Minibinder variants against a bacterial adenine-specific DNA methyltransferase

A phenylalanine stands out from a loop at the binding site on this target, a bacterial site-specific DNA-methyltransferase (adenine-specific). Nearby lie a hydrophobic surface formed by helices and strands, and a strand edge open to backbone hydrogen bonding.

Target sequence: MHALSYLSAKGRAAIVSFPGIFYRGGAEQKIRQYLVDNNFVETVIALAPNLFFGTSIAVNILVLSKHKADTQTQFIDASGLFKSATNNNILEDEHIEQILKLFVDKEDVPHLAKSVSNDEIANDENNYNLSVSSYVEPEDTRELIDIDQLNEDIRKTVANIDRLRAEIDKIVAEIEA

Starting minibinder, 65 residues: NPEREREDTRNARRILLLALALAFPVPAEALPKLRKRISEAESKEAAAMLKAGESLTVVVPDGEE

A model of the two together, with the target as the first chain:
Amino acid sequence: MHALSYLSAKGRAAIVSFPGIFYRGGAEQKIRQYLVDNNFVETVIALAPNLFFGTSIAVNILVLSKHKADTQTQFIDASGLFKSATNNNILEDEHIEQILKLFVDKEDVPHLAKSVSNDEIANDENNYNLSVSSYVEPEDTRELIDIDQLNEDIRKTVANIDRLRAEIDKIVAEIEA
Amino acid sequence: NPEREREDTRNARRILLLALALAFPVPAEALPKLRKRISEAESKEAAAMLKAGESLTVVVPDGEE
């Protein structure tokens, strides 16, 4: 988390990253705990999947601020804000404008934006999870449009993880034999 | 594929624009001016970093005037 070292008492940072840092345990969870407990997390935004060739995983934006008036974190599900192209999705200027309006207004909009108290994020059920999908409910129709692609990407990722774990287990067994 | 590379760069530029606008909020009509401040080279670098799984950070300090 190099951005935090540059952030002044009133400064703001926007970190563009992949989803894992928002829900994984271990050292990443300890960093999220620090950020939430100190009220540094202003907004988390989920962007459309498949914006770049070669990856289907959505990019997320973490907005940090050291001078927040409230103790709430905003979650924006912008994963449906894109224009489909042949092999990827395209983020247009109108989508950027919509996201910025949601960010500035800070109002709850069903299925798009929700403010959640830091106490709720820190509770036992959420355990400092900052994933947008944990707090903003998607619409069923929007999910139907992209379900086959999203499910295939998830299956590929899980299968690859399982294959690598099995290979590691075989190597460990051979070493111990 | 040059067309895919150009679209990746365009998306990266838009993500950079969004990140900058989130860090220093501006009204929607100021976005075209802000977009012009993001170079093509910066956009290509951002696209390469994101495709490699690296994070991008935009910081607007609470600066002195």

All structures and outcomes here were computed by a predictive model, and real binding may differ. Each step was made from, and compared with, the current lead, meaning the best-ranked design up to that point.

The first step combined A28N and V58I, and predicted affinity stayed about the same. Binder position 28, in the second helix, only grazed target Glu97 as either alanine or asparagine. Position 58, in the binder's strand, kept its backbone hydrogen bond to target Ala14, which either β-branched residue could support. The starting design remained the current lead.

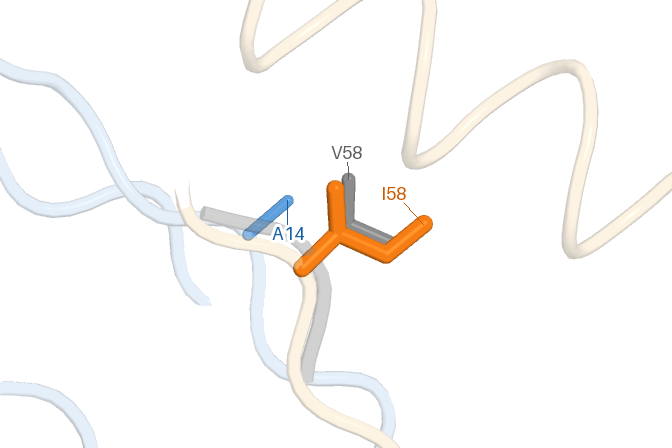
V58I beside target Ala14, with the old side chain in gray, the new one in orange and the target's residues in blue. Throughout, dashed lines are the polar contacts of just the one model drawn; the text follows the consensus of the predictions, so the two can differ.

With N11M and T57V, the design again ranked about level. In the binder's first helix, Asn11 had hydrogen-bonded to the backbone of target Leu51, Asn89 and Leu91. Methionine gave up those bonds and lay against target Leu51, Phe52, Ile90 and Leu91, perhaps an even trade of polar for nonpolar contact. In the strand, Val57 met target Ala3 and Ile15 as the similarly shaped threonine had. Neither mutation was kept.

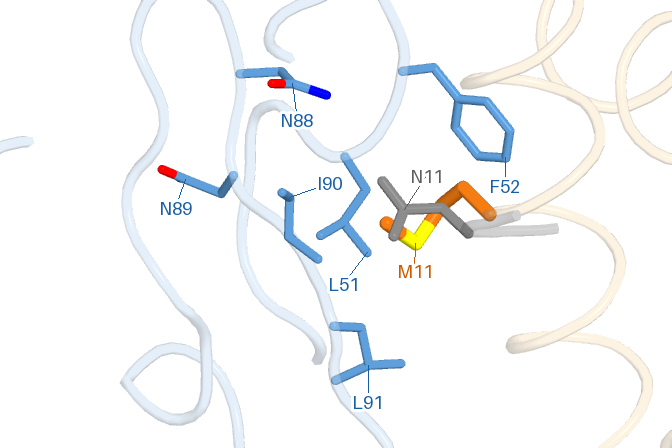
N11M among target Leu51, Phe52 and Asn88 to Leu91.

D62E alone made no appreciable difference to predicted affinity and was dropped. Asp62, in the binder's tail, had rested against target Lys10. The longer glutamate lay against target Ser8 instead and hydrogen-bonded to it through its own backbone.

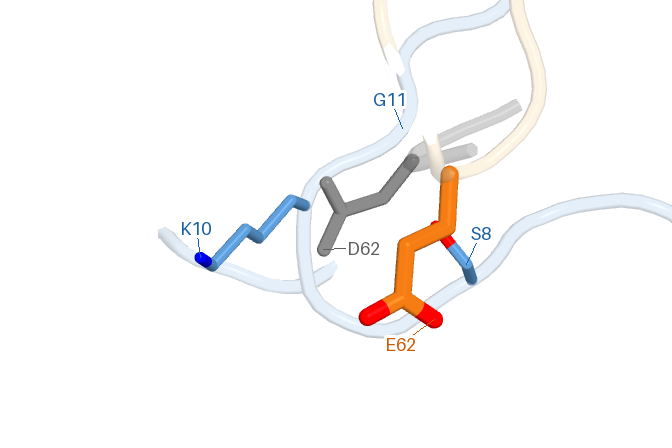
D62E with target Ser8, Lys10 and Gly11.

Combining L56V, V59I and D62E also left the ranking, and the current lead, unchanged. In the binder's strand, Val56 kept the backbone bond to target Val16 but lost leucine's side-chain contact with it. Ile59 lost the contact with target Tyr6, and Glu62 only brushed target Gly11 and His67. Together, these side-chain contacts appeared dispensable while the strand stayed paired.

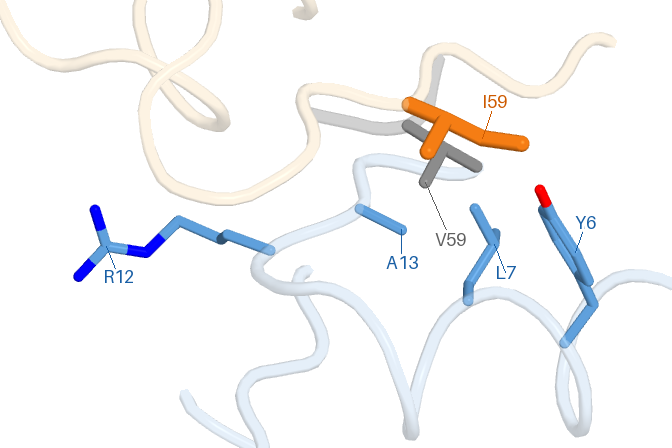
V59I with target Tyr6, Leu7, Arg12 and Ala13.

The next step, F24K, increased predicted affinity. Binder position 24, at the end of the first helix, had no lasting contact with the target before or after, so the contacts did not explain the gain. Lysine may simply have suited a helix end facing solvent better than an aromatic ring did. This variant became the current lead.

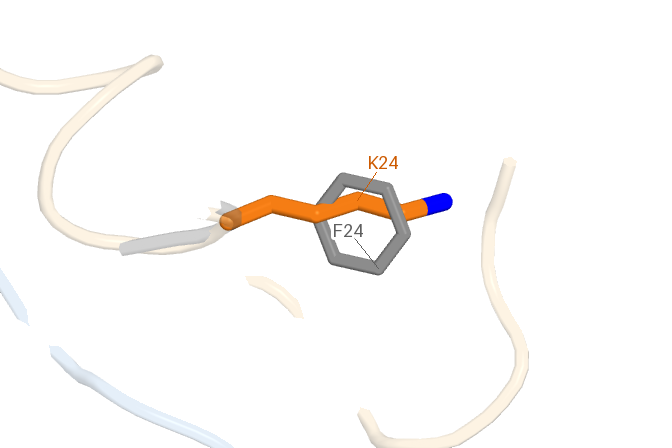
F24K, with no target residue near enough to be drawn.

N11Y with I15F ranked worse and was discarded. Binder Tyr11 reached target Phe52 and hydrogen-bonded to Asn88, but gave up asparagine's bonds to the target backbone. One helical turn along, Ile15 had fitted against target Val16 and Phe52, whereas phenylalanine met Leu47, Leu51 and Phe52. Nearby, binder Asp8 lost its bond to the backbone of target Phe53, and binder Ala12 lost touch with target Phe52. The rings may have crowded this face of the helix, though their effects could not be separated.

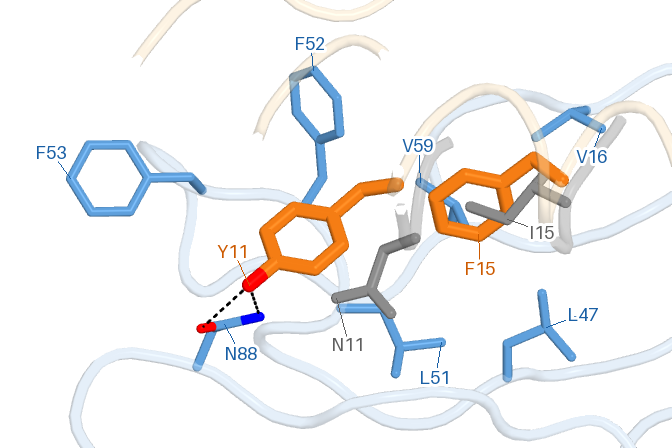
N11Y and I15F amid target Val16, Leu47, Leu51, Phe52 and Asn88.

Predicted affinity held steady with D62F, which was not retained. Where the binder's aspartate had leaned on target Lys10, the ring only skimmed Lys10 and Gly11. Since acidic and aromatic residues ranked alike here, the tail position probably contributed little.

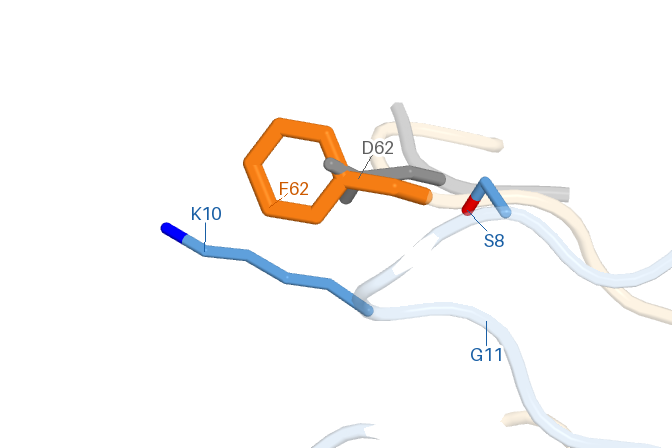
D62F near target Ser8, Lys10 and Gly11.

P25G, L56V and E65Q came together, and the design ranked far better. Pro25, in the loop after the binder's first helix, had sat against target Arg12, while glycine made only glancing contact with Arg12 and Phe103. Val56 again kept just its backbone bond to target Val16, and binder position 65 stayed free of lasting contact. Binder Leu18 and Leu22 even lost touch with target Leu100, so the contacts offered no explanation. Glycine might have relaxed the loop, but no mutation was tested alone. All three passed into the current lead.

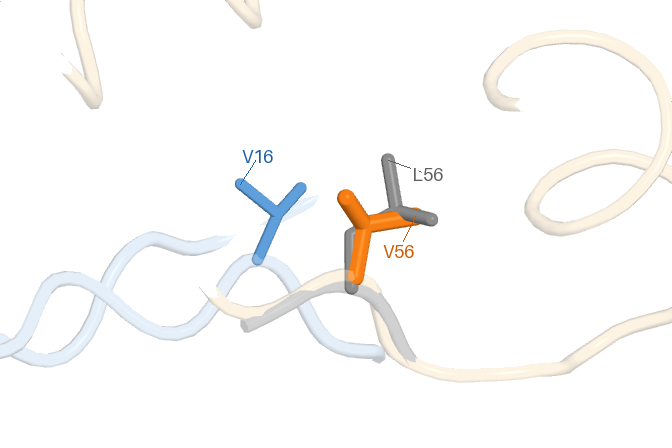
L56V beside target Val16.

Adding N11Q and P27G increased predicted affinity, and both were carried forward. Binder Gln11 preserved the amide's hydrogen bonds to the backbone of target Leu51, Asn89 and Leu91 and, being a methylene longer, also reached Phe52. Loop residue Gly27, like the proline before it, hardly met the target. Binder Leu18 and Leu22 regained target Leu100, while binder Arg14 lost its hold on target Leu91 and Glu92. The gain could have come from glutamine's reach, a freer loop, or both.

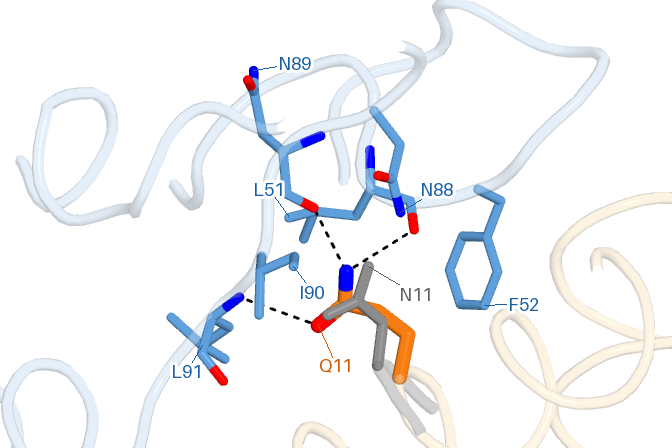
N11Q among target Leu51, Phe52 and Asn88 to Leu91.

E54D ranked alongside the current lead and was set aside. This binder loop residue lay at the fringe of the site, where glutamate grazed target Phe18 and aspartate grazed Val16 and Phe18. A hydrogen bond from binder Lys51 to the backbone of target Phe53 disappeared without evident cost.

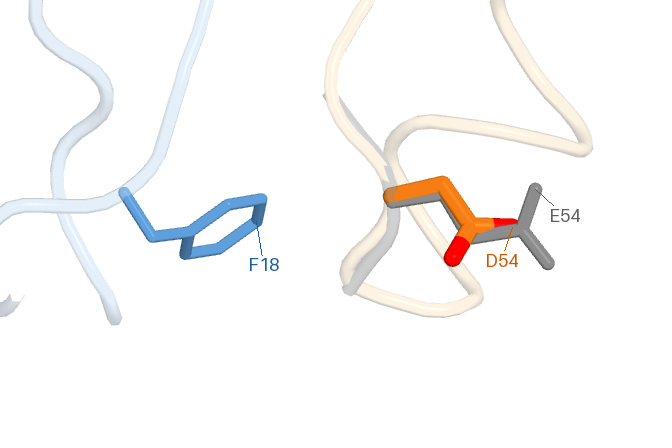
E54D beside target Phe18.

When R4L and I15R were made together, predicted affinity decreased. Leu4, early in the binder's first helix, lay against target Phe53 as arginine had. Arg15, however, left isoleucine's partners, target Val16 and Phe52, for Leu51 and Leu91, and binder Gln11 lost its bond to the backbone of target Leu51. A charge in these hydrophobic surroundings seemed the likelier cause, although it was not isolated. The pair was not adopted.

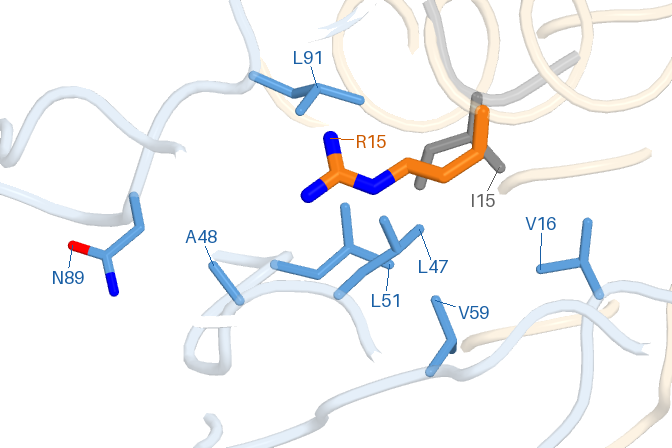
I15R with target Val16, Leu47, Leu51 and Leu91.

The variant carrying D8M and L31Q ranked far worse and was rejected. Binder Met8 stayed against target Phe52 and Phe53 but lacked aspartate's hydrogen bond to the Phe53 backbone, and binder Lys51 lost its contacts with both residues. In the second helix, Leu31 had covered target Ile96 and Leu100, whereas the polar glutamine reached only Ile96. Either the missing bond or the poorer hydrophobic cover might have accounted for the fall.

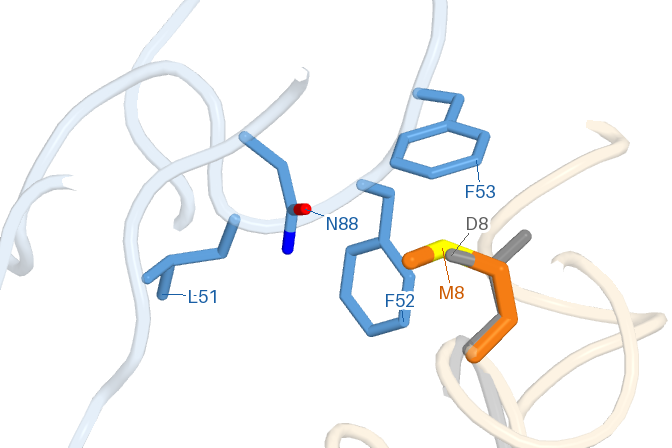
D8M with target Leu51, Phe52, Phe53 and Asn88.

A step joining D8N, R14K and I15R decreased predicted affinity, leaving the current lead in place. Binder Asn8 kept aspartate's contacts. Lys14 hydrogen-bonded to the backbone of target Leu91 and lay along Leu91 and Ile96, which arginine had only brushed. Arg15 met target Leu51 and Phe52 but not Val16, and binder Gln11 lost its bonds to target Leu51 and Asn89. Every replacement of binder Ile15 had thus lost target Val16 and ranked worse, suggesting a preference for a compact aliphatic residue, although other mutations were always present.

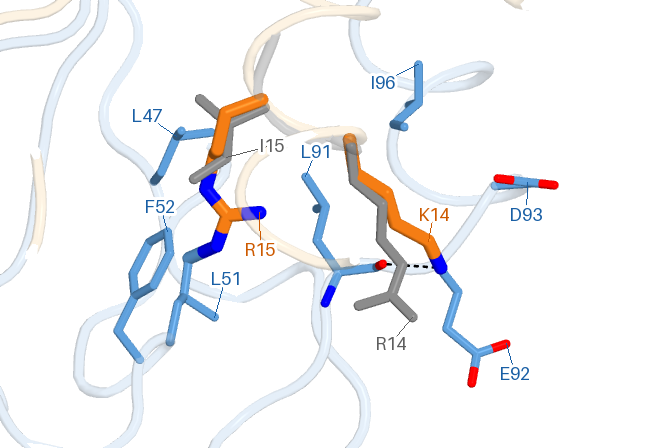
I15R and R14K with target Leu51, Phe52, Leu91 and Ile96.

R35Y, L50E and V59A brought a large decrease in predicted affinity, and none was kept. In the binder's second helix, Tyr35 replaced a salt bridge to target Asp93 with a hydrogen bond. In the third, Leu50 had nestled against target Val16 and Phe52, but glutamate found no stable partner, plausibly because a carboxylate is costly to bury. Ala59 in the strand no longer reached target Tyr6. The whole binder shifted, and its Ser55 lost a hydrogen bond to target Ser17. No single mutation could be blamed, though the Tyr6 contact had been lost earlier without a drop in rank.

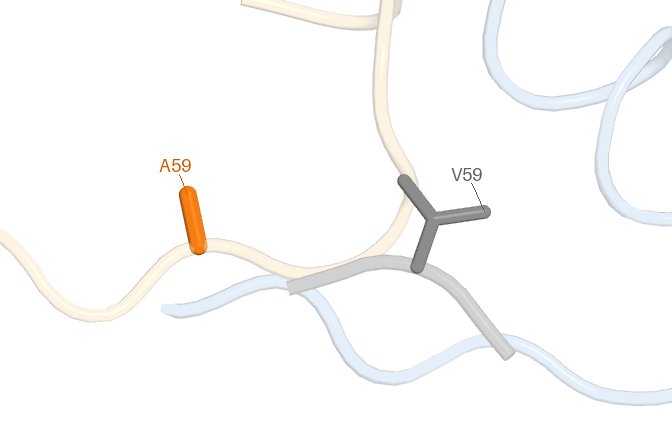
V59A, with the old binder overlaid on the new pose and no target residue near enough to be drawn.

G53N left the ranking essentially where it was and was not taken up. Asparagine in this binder loop settled against target Phe18, which glycine had scarcely reached, but the added contact brought no apparent benefit.

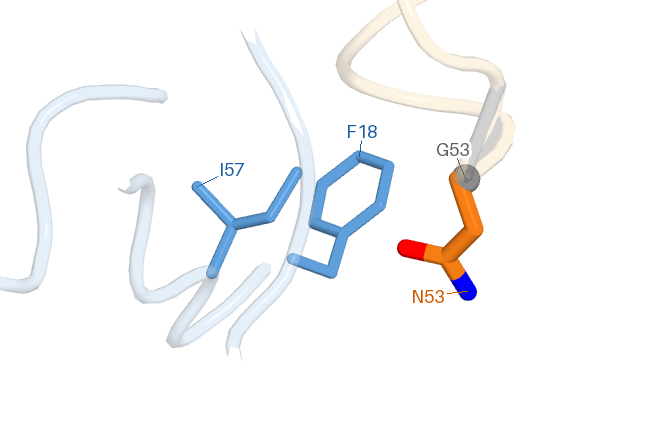
G53N with target Phe18 and Ile57.

After R4Y, predicted affinity was about the same, so the current lead kept Arg4. Tyrosine and arginine both lay against target Phe53, and either flat group could presumably cover that ring.

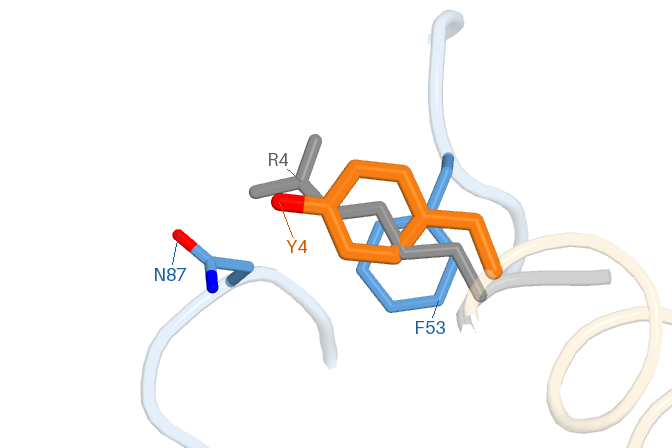
R4Y with target Phe53 and Asn87.

E7M with V58I ranked on a par with the current lead and did not replace it. Met7, in the binder's first helix, touched target Phe53 as glutamate had, and Ile58 kept the backbone bond to target Ala14. The bond from binder Lys51 to the target Phe53 backbone was again lost with no clear penalty.

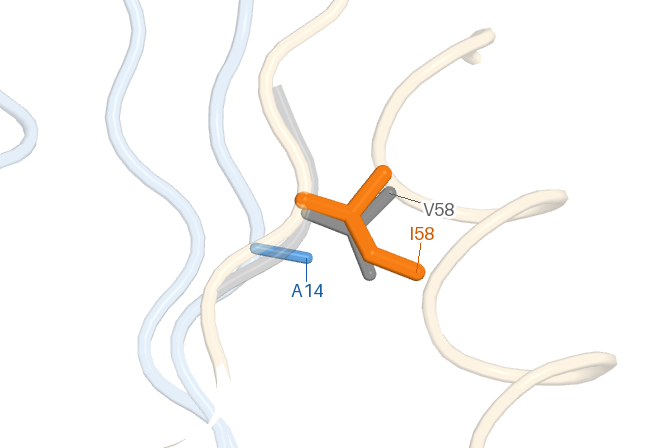
V58I beside target Ala14.

The best design overall carried N11Q, F24K, P25G, P27G, L56V and E65Q. It ranked far better than the start, and its interface was predicted with confidence.

Final sequence: NPEREREDTRQARRILLLALALAKGVGAEALPKLRKRISEAESKEAAAMLKAGESVTVVVPDGEQ

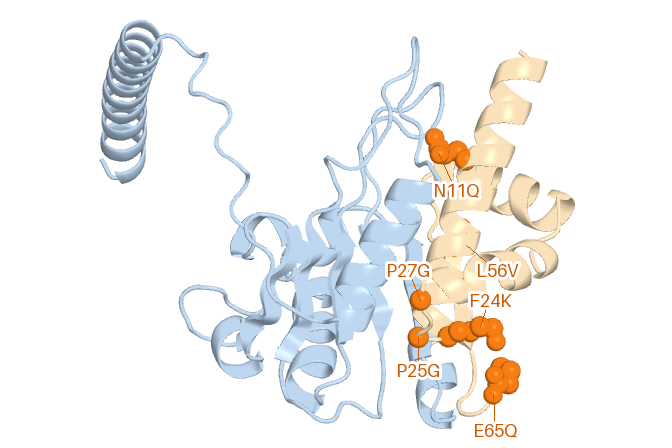
The whole final complex, with the target in pale blue, the binder in pale orange and side chains that differ from the start as orange spheres.

The predictions favored a binder with aliphatic side chains on the target's hydrophobic surfaces: Ile15 and Leu50 against target Val16 and Phe52, and Leu31 against target Ile96 and Leu100. Binder Leu18 and Leu22, never varied, filled the adjoining surface around target Ile61 and Leu100. Polar groups bordered this core, with binder Asp8 and Gln11 bonding to the backbone of the target's loops and binder Arg35 pairing with target Asp93. Binder positions 56, 58 and 60 joined the target's strand edge through their backbones. The best designs also had lysine at binder position 24 and glycines in the following loop, despite little direct contact there.

Binder positions 4, 7, 53, 54 and 62 tolerated substitution. The predictions disfavored combinations that put aromatic rings at 11 and 15, placed a charge at 15, removed the hydrogen bond at 8 while making 31 polar, or charged position 50 while removing the salt bridge at 35.